# An antibody Fv against a Bacillaceae Hsp20 protein

The target is a Bacillaceae protein of the Hsp20/alpha crystallin family of small heat shock proteins. The site spans strands carrying its Y64, D66, E71 and Q96 to N100, and loops carrying its Y67, K68 and L101 to P104.

Every structure and binding outcome here is computed, not measured.

Target sequence: MQNLRNVETWKDQWGDMLGEDFWGNFEPLFQESHTQYNLYKKENELLVVVSIPGLTKLEDLDVYIDYKTIELTGHINLKFKGFEIVDENIYQGKFQKSLNLPFPVRDDKVDADYHNGLLYIHLHRLIKDDIRKKIHVKKMSD

Starting Fv: VH: QVQLQESGPGLVKPSETLSLTCTVSGGSMSIRGVWWTWIRQSPGKGLEWIGHINYYGNAYYNPSLKSRLTISIDTSKTQFSLKLSSVTAADTAIYYCVRFDNRDQTDIWGQGTMVTVSS VL: DIQMTQSPSSLSASVGDRVTITCQASQDIDENLNWYQQKPGKAPKLLIYDAAFLQTGVPSRFSGSGSGTDFTFTISSLQPEDIATYFCQHNYLNESAFGGGTKVEIK

Predicted starting complex, target first:
């Protein structure tokens, strides 16, 4: 006889019941210690590779790009219907990772792919040449 | 409008821990893309970046201070803090807290607080 | 550990003069360089971000240029209110550091 238990539901319920202030000091420790990444660059491109084992759908992951920062938030919930939890050592639950980038990137040209427990995020340099030329001309004409 | 104010003891004895708090008013600290920053300036010396933290608690430190330094954030109290252990006279400075917004490259500085390390 | 070398440490110029300050990074930091102005008794003010872009409300006589390791800050026509100490700062990835500063005075 086997029963499937959802440990993630327990964690979410405790967080909601006790409020964010109660768990505030624990969330950074759990999230930060479990998220590993590599950053690769070309002259005008970046590839961010993040280890997120157990992500079932890309829609469970949010990717935010803010100029020279990328932020990842998401939720890992492994469920196996008909099975009882005996031991659970793979990270489950909410995760977050913020990364500083070596140059500003476009937020309108971002590709993400998840393969073999790795999230691949392809980013492109934000080019600003036209803005600098316009500002200079206005200064000289006055 | 967001304002930052440093608070803490103005005098700290050598070998003790310097503890400062920055209180943020006029806005939330739970803002994606913002780095809550500590910077110091000694008399006659230049500016020194100490470190910064985001609202999730991801902290990064100046390598020269890292072994003695902890930066913490409490978004529910709208505060972030600095602890620097084993201080010496070299840690005497004006300490600033700064909100740096990486989304639009703007910053907001506190007024600064003078900390003297002396017996 | 990225070090910033700023020069000169001080300069004196007349109103209307062109002023140039330089910074050199110990390694390639792309365009991750900011310029700050600090007047006596006040916190630093960000003038230029990412090597060349003026912050909102900064007069157009201020400019910056450079990429990689060599950066230049220019005041095209020095004004009396520009008496201050100027600092470069890198913010490359998870680290930051300031240059030693340049004190600008009027003759």
């Amino acid at each position: 006889m086997q029963n499937l238990r959802n440990v993630e539901t327990w964690k979410d319920q405790w967080g909601d019941m006790l409020g964010e202030d109660f768990w505030g000091n624990f969330e950074p420790l759990f999230q930060e210690s479990h998220t590993q990444y590599n950053l690769y660059k070309k002259e005008n491109e970046l590839l961010v590779v993040v280890s997120i084992p157990g992500l079932t759908k890309l829609e469970d992951l949010d990717v935010y790009i803010d100029y020279k920062t990328i932020e990842l938030t998401g939720h890992i919930n492994l469920k196996f219907k008909g099975f009882e939890i005996v031991d659970e050592n793979i990270y489950q639950g909410k995760f977050q990772k913020s990364l500083n980038l070596p140059f500003p990137v476009r937020d309108d040209k971002v590709d993400a792919d998840y393969h073999n427990g790795l999230l691949y995020i392809h980013l492109h340099r934000l080019i600003k040449d036209d803005i600098r030329k316009k500002i200079h001309v206005k200064k000289m004409s006055d | 409008q967001v304002q930052l104010q440093e608070s803490g003891p103005g005098l700290v004895k050598p070998s003790e821990t310097l503890s400062l708090t920055c209180t943020v008013s006029g806005g939330s600290m739970s803002i994606r893309g913002v780095w809550w920053t500590w910077i110091r300036q000694s008399p006659g010396k230049g500016l020194e970046w100490i470190g910064h933290i985001n609202y999730y608690g991801n902290a990064y430190y100046n390598p020269s201070l890292k072994s003695r330094l902890t930066i913490s954030i409490d978004t529910s109290k709208t505060q972030f803090s600095l602890k620097l252990s084993s201080v010496t006279a070299a840690d005497t400075a004006i300490y600033y807290c700064v909100r740096f917004d990486n989304r639009d490259q703007t910053d907001i500085w506190g007024q600064g607080t003078m900390v003297t390390v002396s017996s | 550990d990225i070090q910033m070398t700023q020069s000169p440490s001080s300069l004196s110029a007349s109103v209307g003069d062109r002023v140039t300050i330089t910074c050199q990074a110990s390694q390639d930091i792309d365009e991750n360089l900011n310029w700050y102005q600090q007047k006596p008794g006040k916190a630093p003010k960000l003038l230029i971000y990412d090597a060349a872009f003026l912050q909102t409300g900064v007069p157009s006589r201020f400019s910056g240029s450079g990429s990689g390791t060599d950066f230049t800050f220019t005041i095209s026509s020095l004004q009396p209110e520009d008496i201050a100490t100027y600092f470069c700062q890198h913010n490359y990835l998870n680290e930051s550091a300031f240059g030693g500063g340049t004190k600008v005075e009027i003759k």

Numbering runs sequentially along each chain. Binder residues carry VH or VL; all others belong to the target. The starting Fv is the first working design.

## The strands and neighbouring loops

The first mutant combines VH N58->E and VL F53->Y. VH N58 hydrogen-bonds to Q96, while VL F53 lies against K128, I131 and R132. Does the mutant retain less affinity?

Result: No, it is predicted to hold more, and becomes the working design. The pose shifts, VH E58 forms a salt bridge with K97, and VL Y53 keeps only K128. Pairing opposite charges plausibly helps, though neither mutation is tested alone.

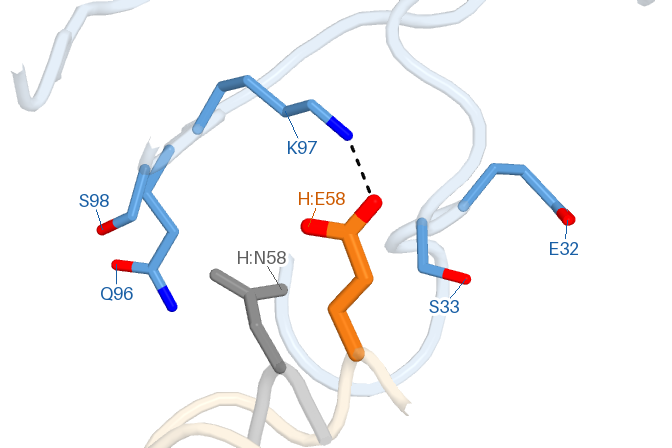
VH N58->E near Q96, K97 and S98, with the old side chain gray, the new one orange and target residues blue. Only one of the repeated predictions is pictured each time, with dashes for its possible hydrogen bonds; some don't hold up in repeat predictions, and the text doesn't count them.

Next come VH Y55->M, VH Y56->Q, VH R103->P and VL N32->D. The two tyrosines cover E71, Q96 and K97, VH R103 meets D66, and VL N32 hydrogen-bonds to K68 and the P102 backbone. How does binding change?

Result: Predicted binding erodes sharply, and no reliable pose emerges. Losing two rings or constraining CDR-H3 with proline could each contribute.

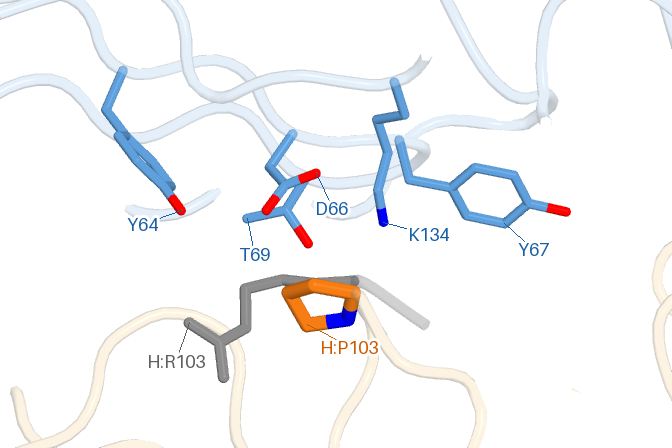
VH R103->P overlaid on the working design's pose, near D66, Y67 and T69.

## The loop around P102

Consider VH Y56->F with VL N32->Y. VH Y56 touches Q96 and K97 and bonds to the S98 backbone; VL N32 bridges K68 and P102. True or false: this makes a weaker binder?

Result: True, it is predicted to be much weaker. VH F56 covers E71 and Q96 to S98, and VL Y32 spreads across K68 and L101 to P104. However, the pose moves and VH W35 loses N100. A ring replacing a compact amide may displace the Fv despite adding contacts.

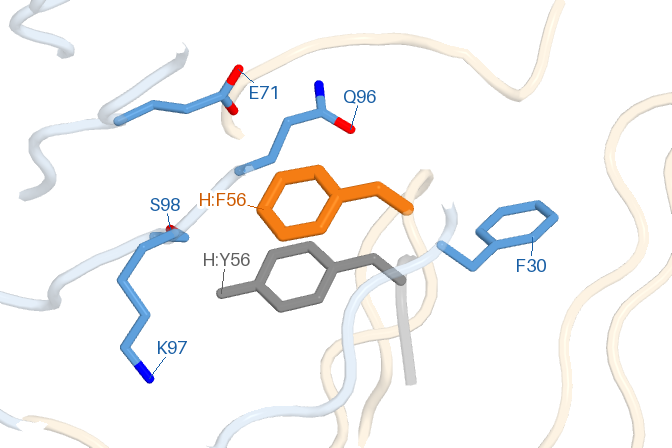
VH Y56->F beside E71, Q96, K97 and S98.

Now take VL N32->V and VL Y92->L. Both original residues contact P102; VL N32 also bonds to K68, and VL Y92 to K41. Would the pair disrupt binding?

Result: Yes, modelled binding is severely disrupted. In a shifted pose, both replacements only graze the target. Neither side chain can hydrogen-bond, which probably loosens the hold on this loop.

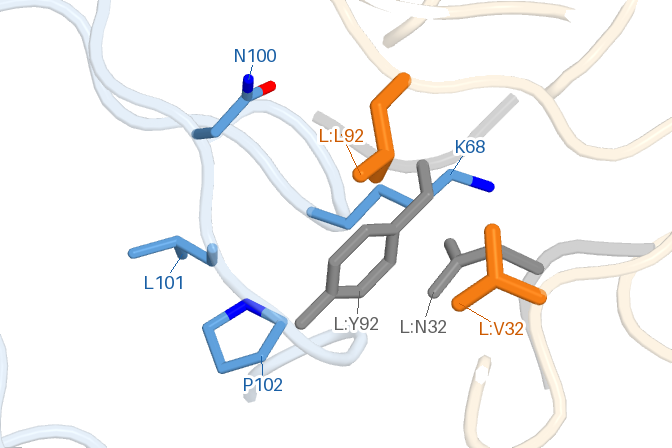
VL N32->V and VL Y92->L with K68 and N100 to P102.

## The strand through K97

VH N54->G and VH E58->F alter a residue that brushes S98 and the salt-bridge partner of K97. Is less affinity retained?

Result: Yes, predicted affinity falls. Neither new residue makes lasting contact, and VH Y56 loses K97 and its backbone bond to S98. A ring seems a poor substitute for an acid facing lysine, although glycine may also loosen the loop.

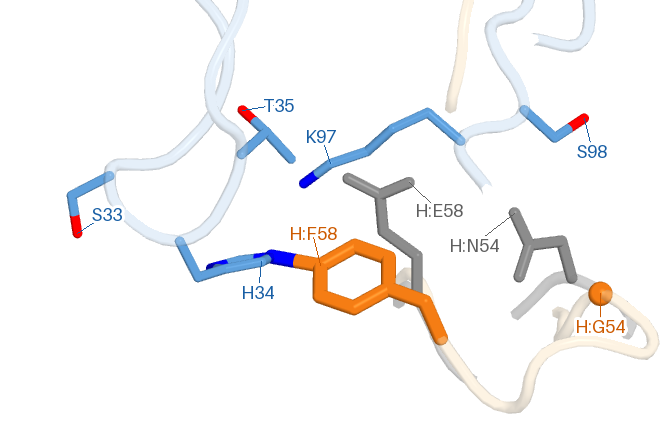
VH E58->F and VH N54->G near K97 and S98.

Another mutant pairs VH Y56->W with VL D30->M. VH Y56 lies along Q96 to S98, while VL D30 touches F103 and pairs with R125. What happens to binding?

Result: Computed binding weakens. VH W56 reaches E71 and bonds to the Q96 backbone, and VL M30 touches K41 and F103. The pose shifts, VL E31 takes over R125, and VL Y92 loses its K41 bond. The added bulk may unsettle neighbouring contacts.

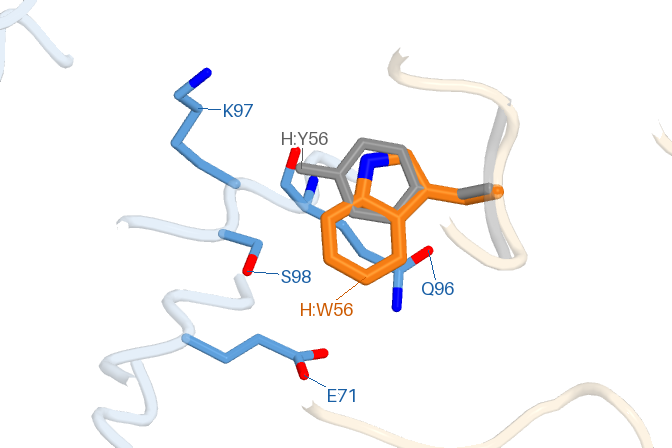
VH Y56->W beside E71 and Q96 to S98.

Consider VH R32->L, VH E58->L, VH D104->N and VL N94->L. The originals respectively pair with E71, pair with K97, skim K134, and hydrogen-bond to Y37 and N100. True or false: binding weakens?

Result: True, the prediction is far weaker. VH L32 still touches E71, but the other replacements make little or no contact, and the pose shifts. Leucine cannot supply the lost salt bridges and hydrogen bonds, a likely cost.

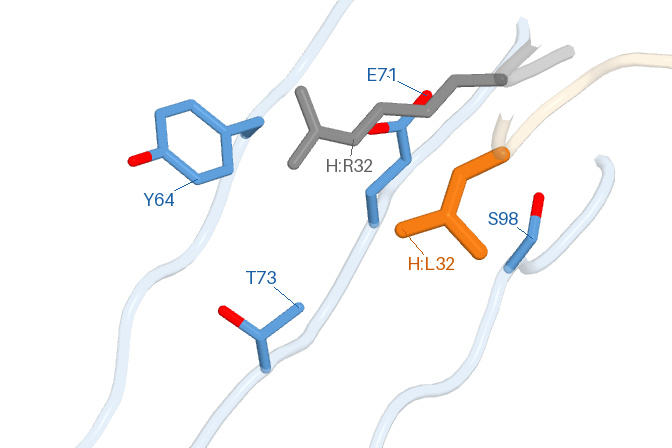
VH R32->L near Y64 and E71.

## The turn from D66 to T69

Here the mutations are VH G33->D, VH Y55->W, VL N32->H and VL Y49->G. VH G33 and VL Y49 lightly contact T69 and Y67, respectively; VH Y55 bonds to E71, and VL N32 to K68 and P102. Would these disrupt binding?

Result: Yes, predicted binding drops steeply, without a trustworthy pose. The cause is unresolved, though every replacement tried at VL N32 accompanies a large loss.

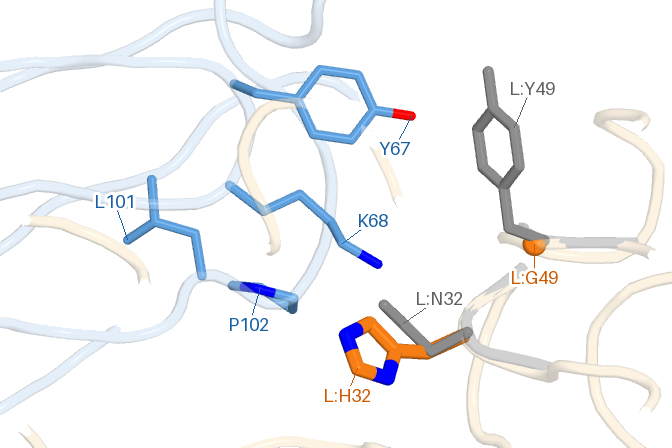
VL N32->H and VL Y49->G overlaid on the working design's pose, near Y67, K68 and P102.

Take VH G33->Y, VH E58->K, VH N102->H and VH R103->G. The originals respectively brush T69, pair with K97, bond to N100 and the K68 backbone, and touch D66. Does the mutant keep less affinity?

Result: Yes, far less is predicted. In a shifted pose, VH Y33 meets D66, but VH H102 and VH G103 make only faint contacts. VH K58 abandons K97 for the target's E32, perhaps because like charges repel.

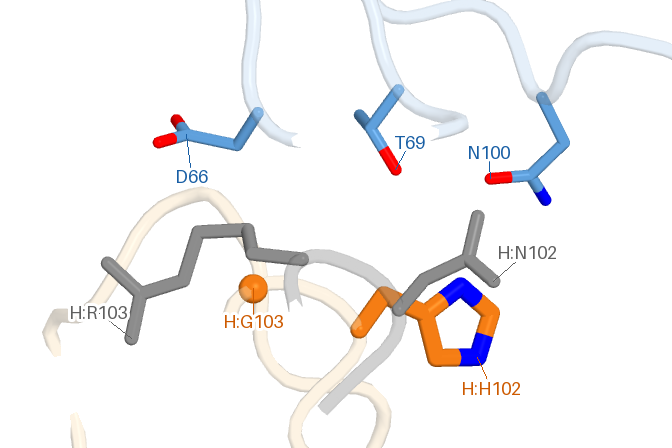
VH N102->H and VH R103->G with D66, T69 and N100.

## The strand face and its edges

The next mutant carries VH N54->I, VH Y55->F, VH Y56->R and VL Y92->S. The three VH residues line E71 and Q96 to S98; VL Y92 holds K41 and P102. How does binding respond?

Result: Modelled binding erodes greatly, leaving no dependable pose. Possible causes include losing the hydroxyl that can bond to E71, placing arginine beside K97, and uncovering P102.

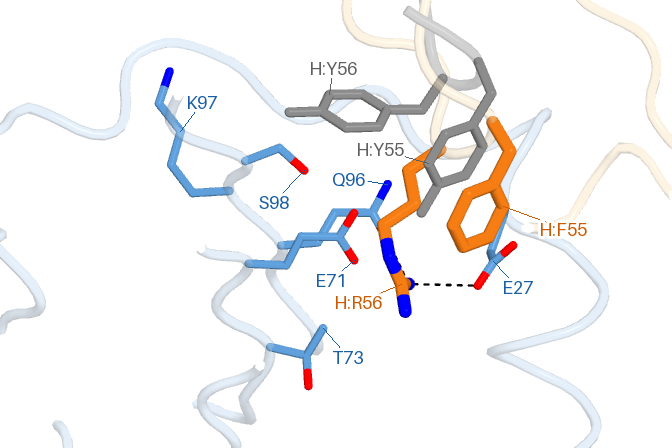
VH Y56->R and VH Y55->F near E71, Q96 and K97.

Now try VH R103->K, at the residue resting against D66, with VL Y49->F, at one that skims Y67. True or false: the binder becomes weaker?

Result: False; predicted binding hardly changes, and the working design stays. Both contacts persist despite a pose shift, probably because the charge and the ring are preserved.

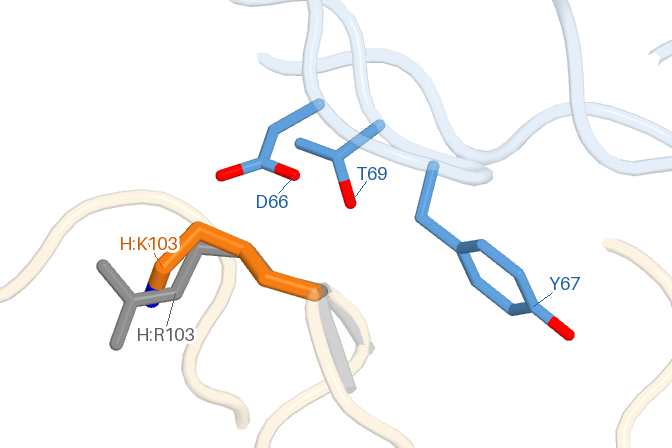
VH R103->K beside D66, Y67 and T69.

## The surface around N100

Consider VH N54->K, VH Y56->F, VL Y53->F and VL L93->Y. The VH pair sits by Q96 to S98, VL Y53 touches K128, and VL L93 meets N100 to P102. Would binding be disrupted?

Result: No, predicted binding looks about the same, so the working design stands. VH K54 bonds to S98 and N100, VL Y93 bonds to Y37, and both phenylalanines stay in contact. The pose shifts and VH W35 loses N100, so gains and losses may cancel.

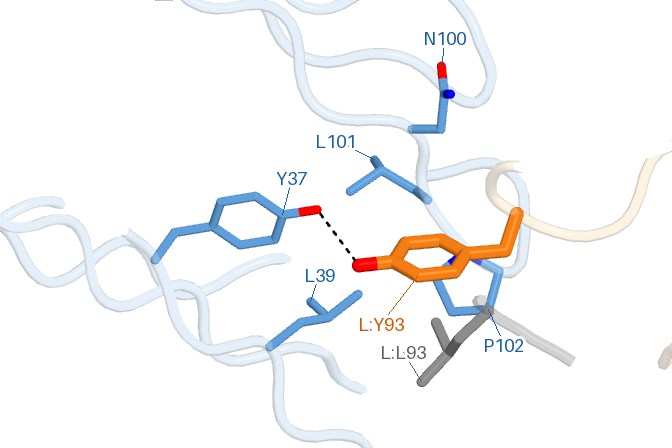
VL L93->Y with Y37, L39 and N100 to P102.

VH E58->D shortens the partner of K97, while VL N94->Y replaces the amide bonded to Y37 and N100. Does this mutant retain less affinity?

Result: Yes, much less is expected, and no convincing pose appears. Aspartate may fall short of K97, or tyrosine may crowd N100.

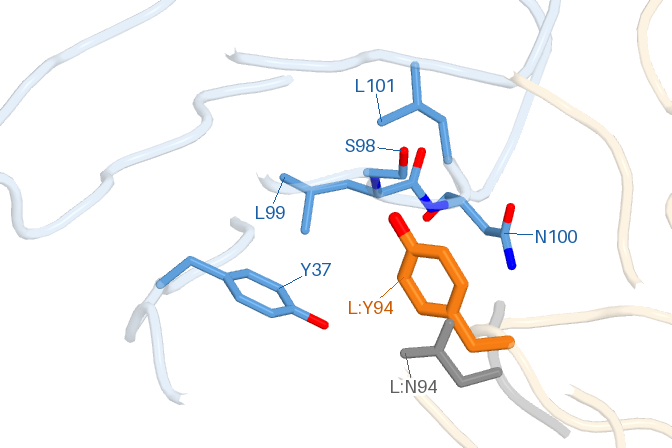
VL N94->Y overlaid on the working design's pose, near Y37 and N100.

Take VH G33->A, VH W35->E, VH Y56->F and VH R103->K. The originals respectively brush T69, bond to N100, line Q96 to S98, and touch D66. How does binding change?

Result: Predicted binding rises, making this the working design. VH A33 nestles against D66 and T69, VH E35 keeps the N100 bond, VH F56 reaches E71, and VH K103 stays on D66. VH E58 gains a bond to the S98 backbone. Closer fit may help, but no single mutation can take the credit.

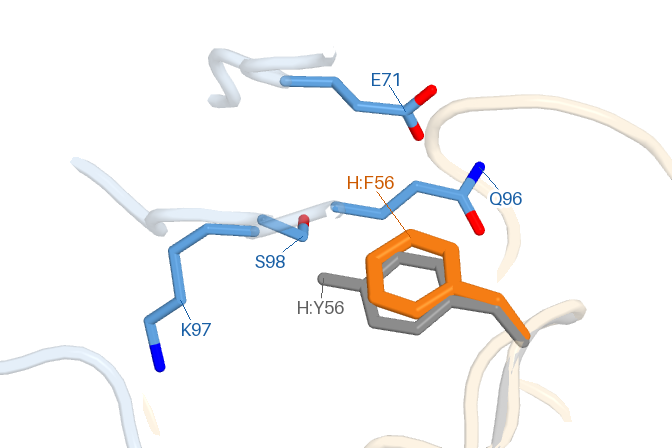
VH Y56->F against E71, Q96, K97 and S98.

## The whole interface

This last mutant is the best overall, with a confidently modelled interface and predicted binding far above the start. It carries VH G33->A, VH W35->E, VH Y56->F, VH N58->E, VH R103->K and VL F53->Y.

Final Fv: VH: QVQLQESGPGLVKPSETLSLTCTVSGGSMSIRAVEWTWIRQSPGKGLEWIGHINYFGEAYYNPSLKSRLTISIDTSKTQFSLKLSSVTAADTAIYYCVRFDNKDQTDIWGQGTMVTVSS VL: DIQMTQSPSSLSASVGDRVTITCQASQDIDENLNWYQQKPGKAPKLLIYDAAYLQTGVPSRFSGSGSGTDFTFTISSLQPEDIATYFCQHNYLNESAFGGGTKVEIK

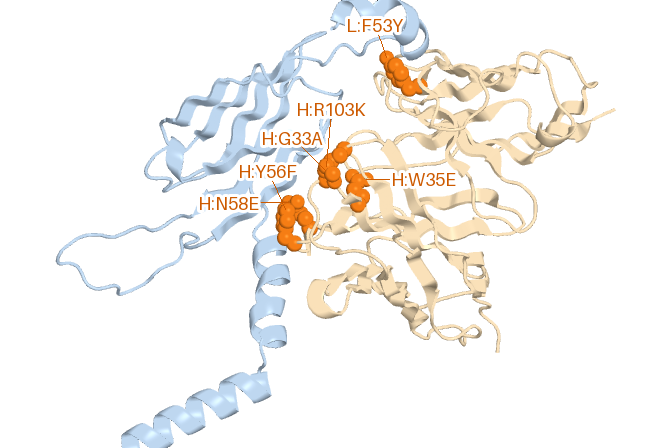
The final complex, target pale blue and binder pale orange, with side chains changed from the start as orange spheres.

On the strands, the predictions favor VH R32 by D66 and E71, VH Y55 bonding to E71 and Q96, phenylalanine or tyrosine at VH 56, and glutamate at VH 58 facing K97. Near D66, they favor a small residue at VH 33 and either lysine or arginine at VH 103.

Toward the loops, they favor compact amides at VL N32, for K68 and P102, and VL N94, for Y37 and N100. They also keep the VL Y92 ring against P102, and the acids VL D30 and VL D50 opposite R125 and K68.

Because mutations always come in groups, these preferences are inferences. The predictions argue against trading those polar contacts for hydrophobic side chains, enlarging the two amides, or replacing the CDR-H2 rings with flexible residues.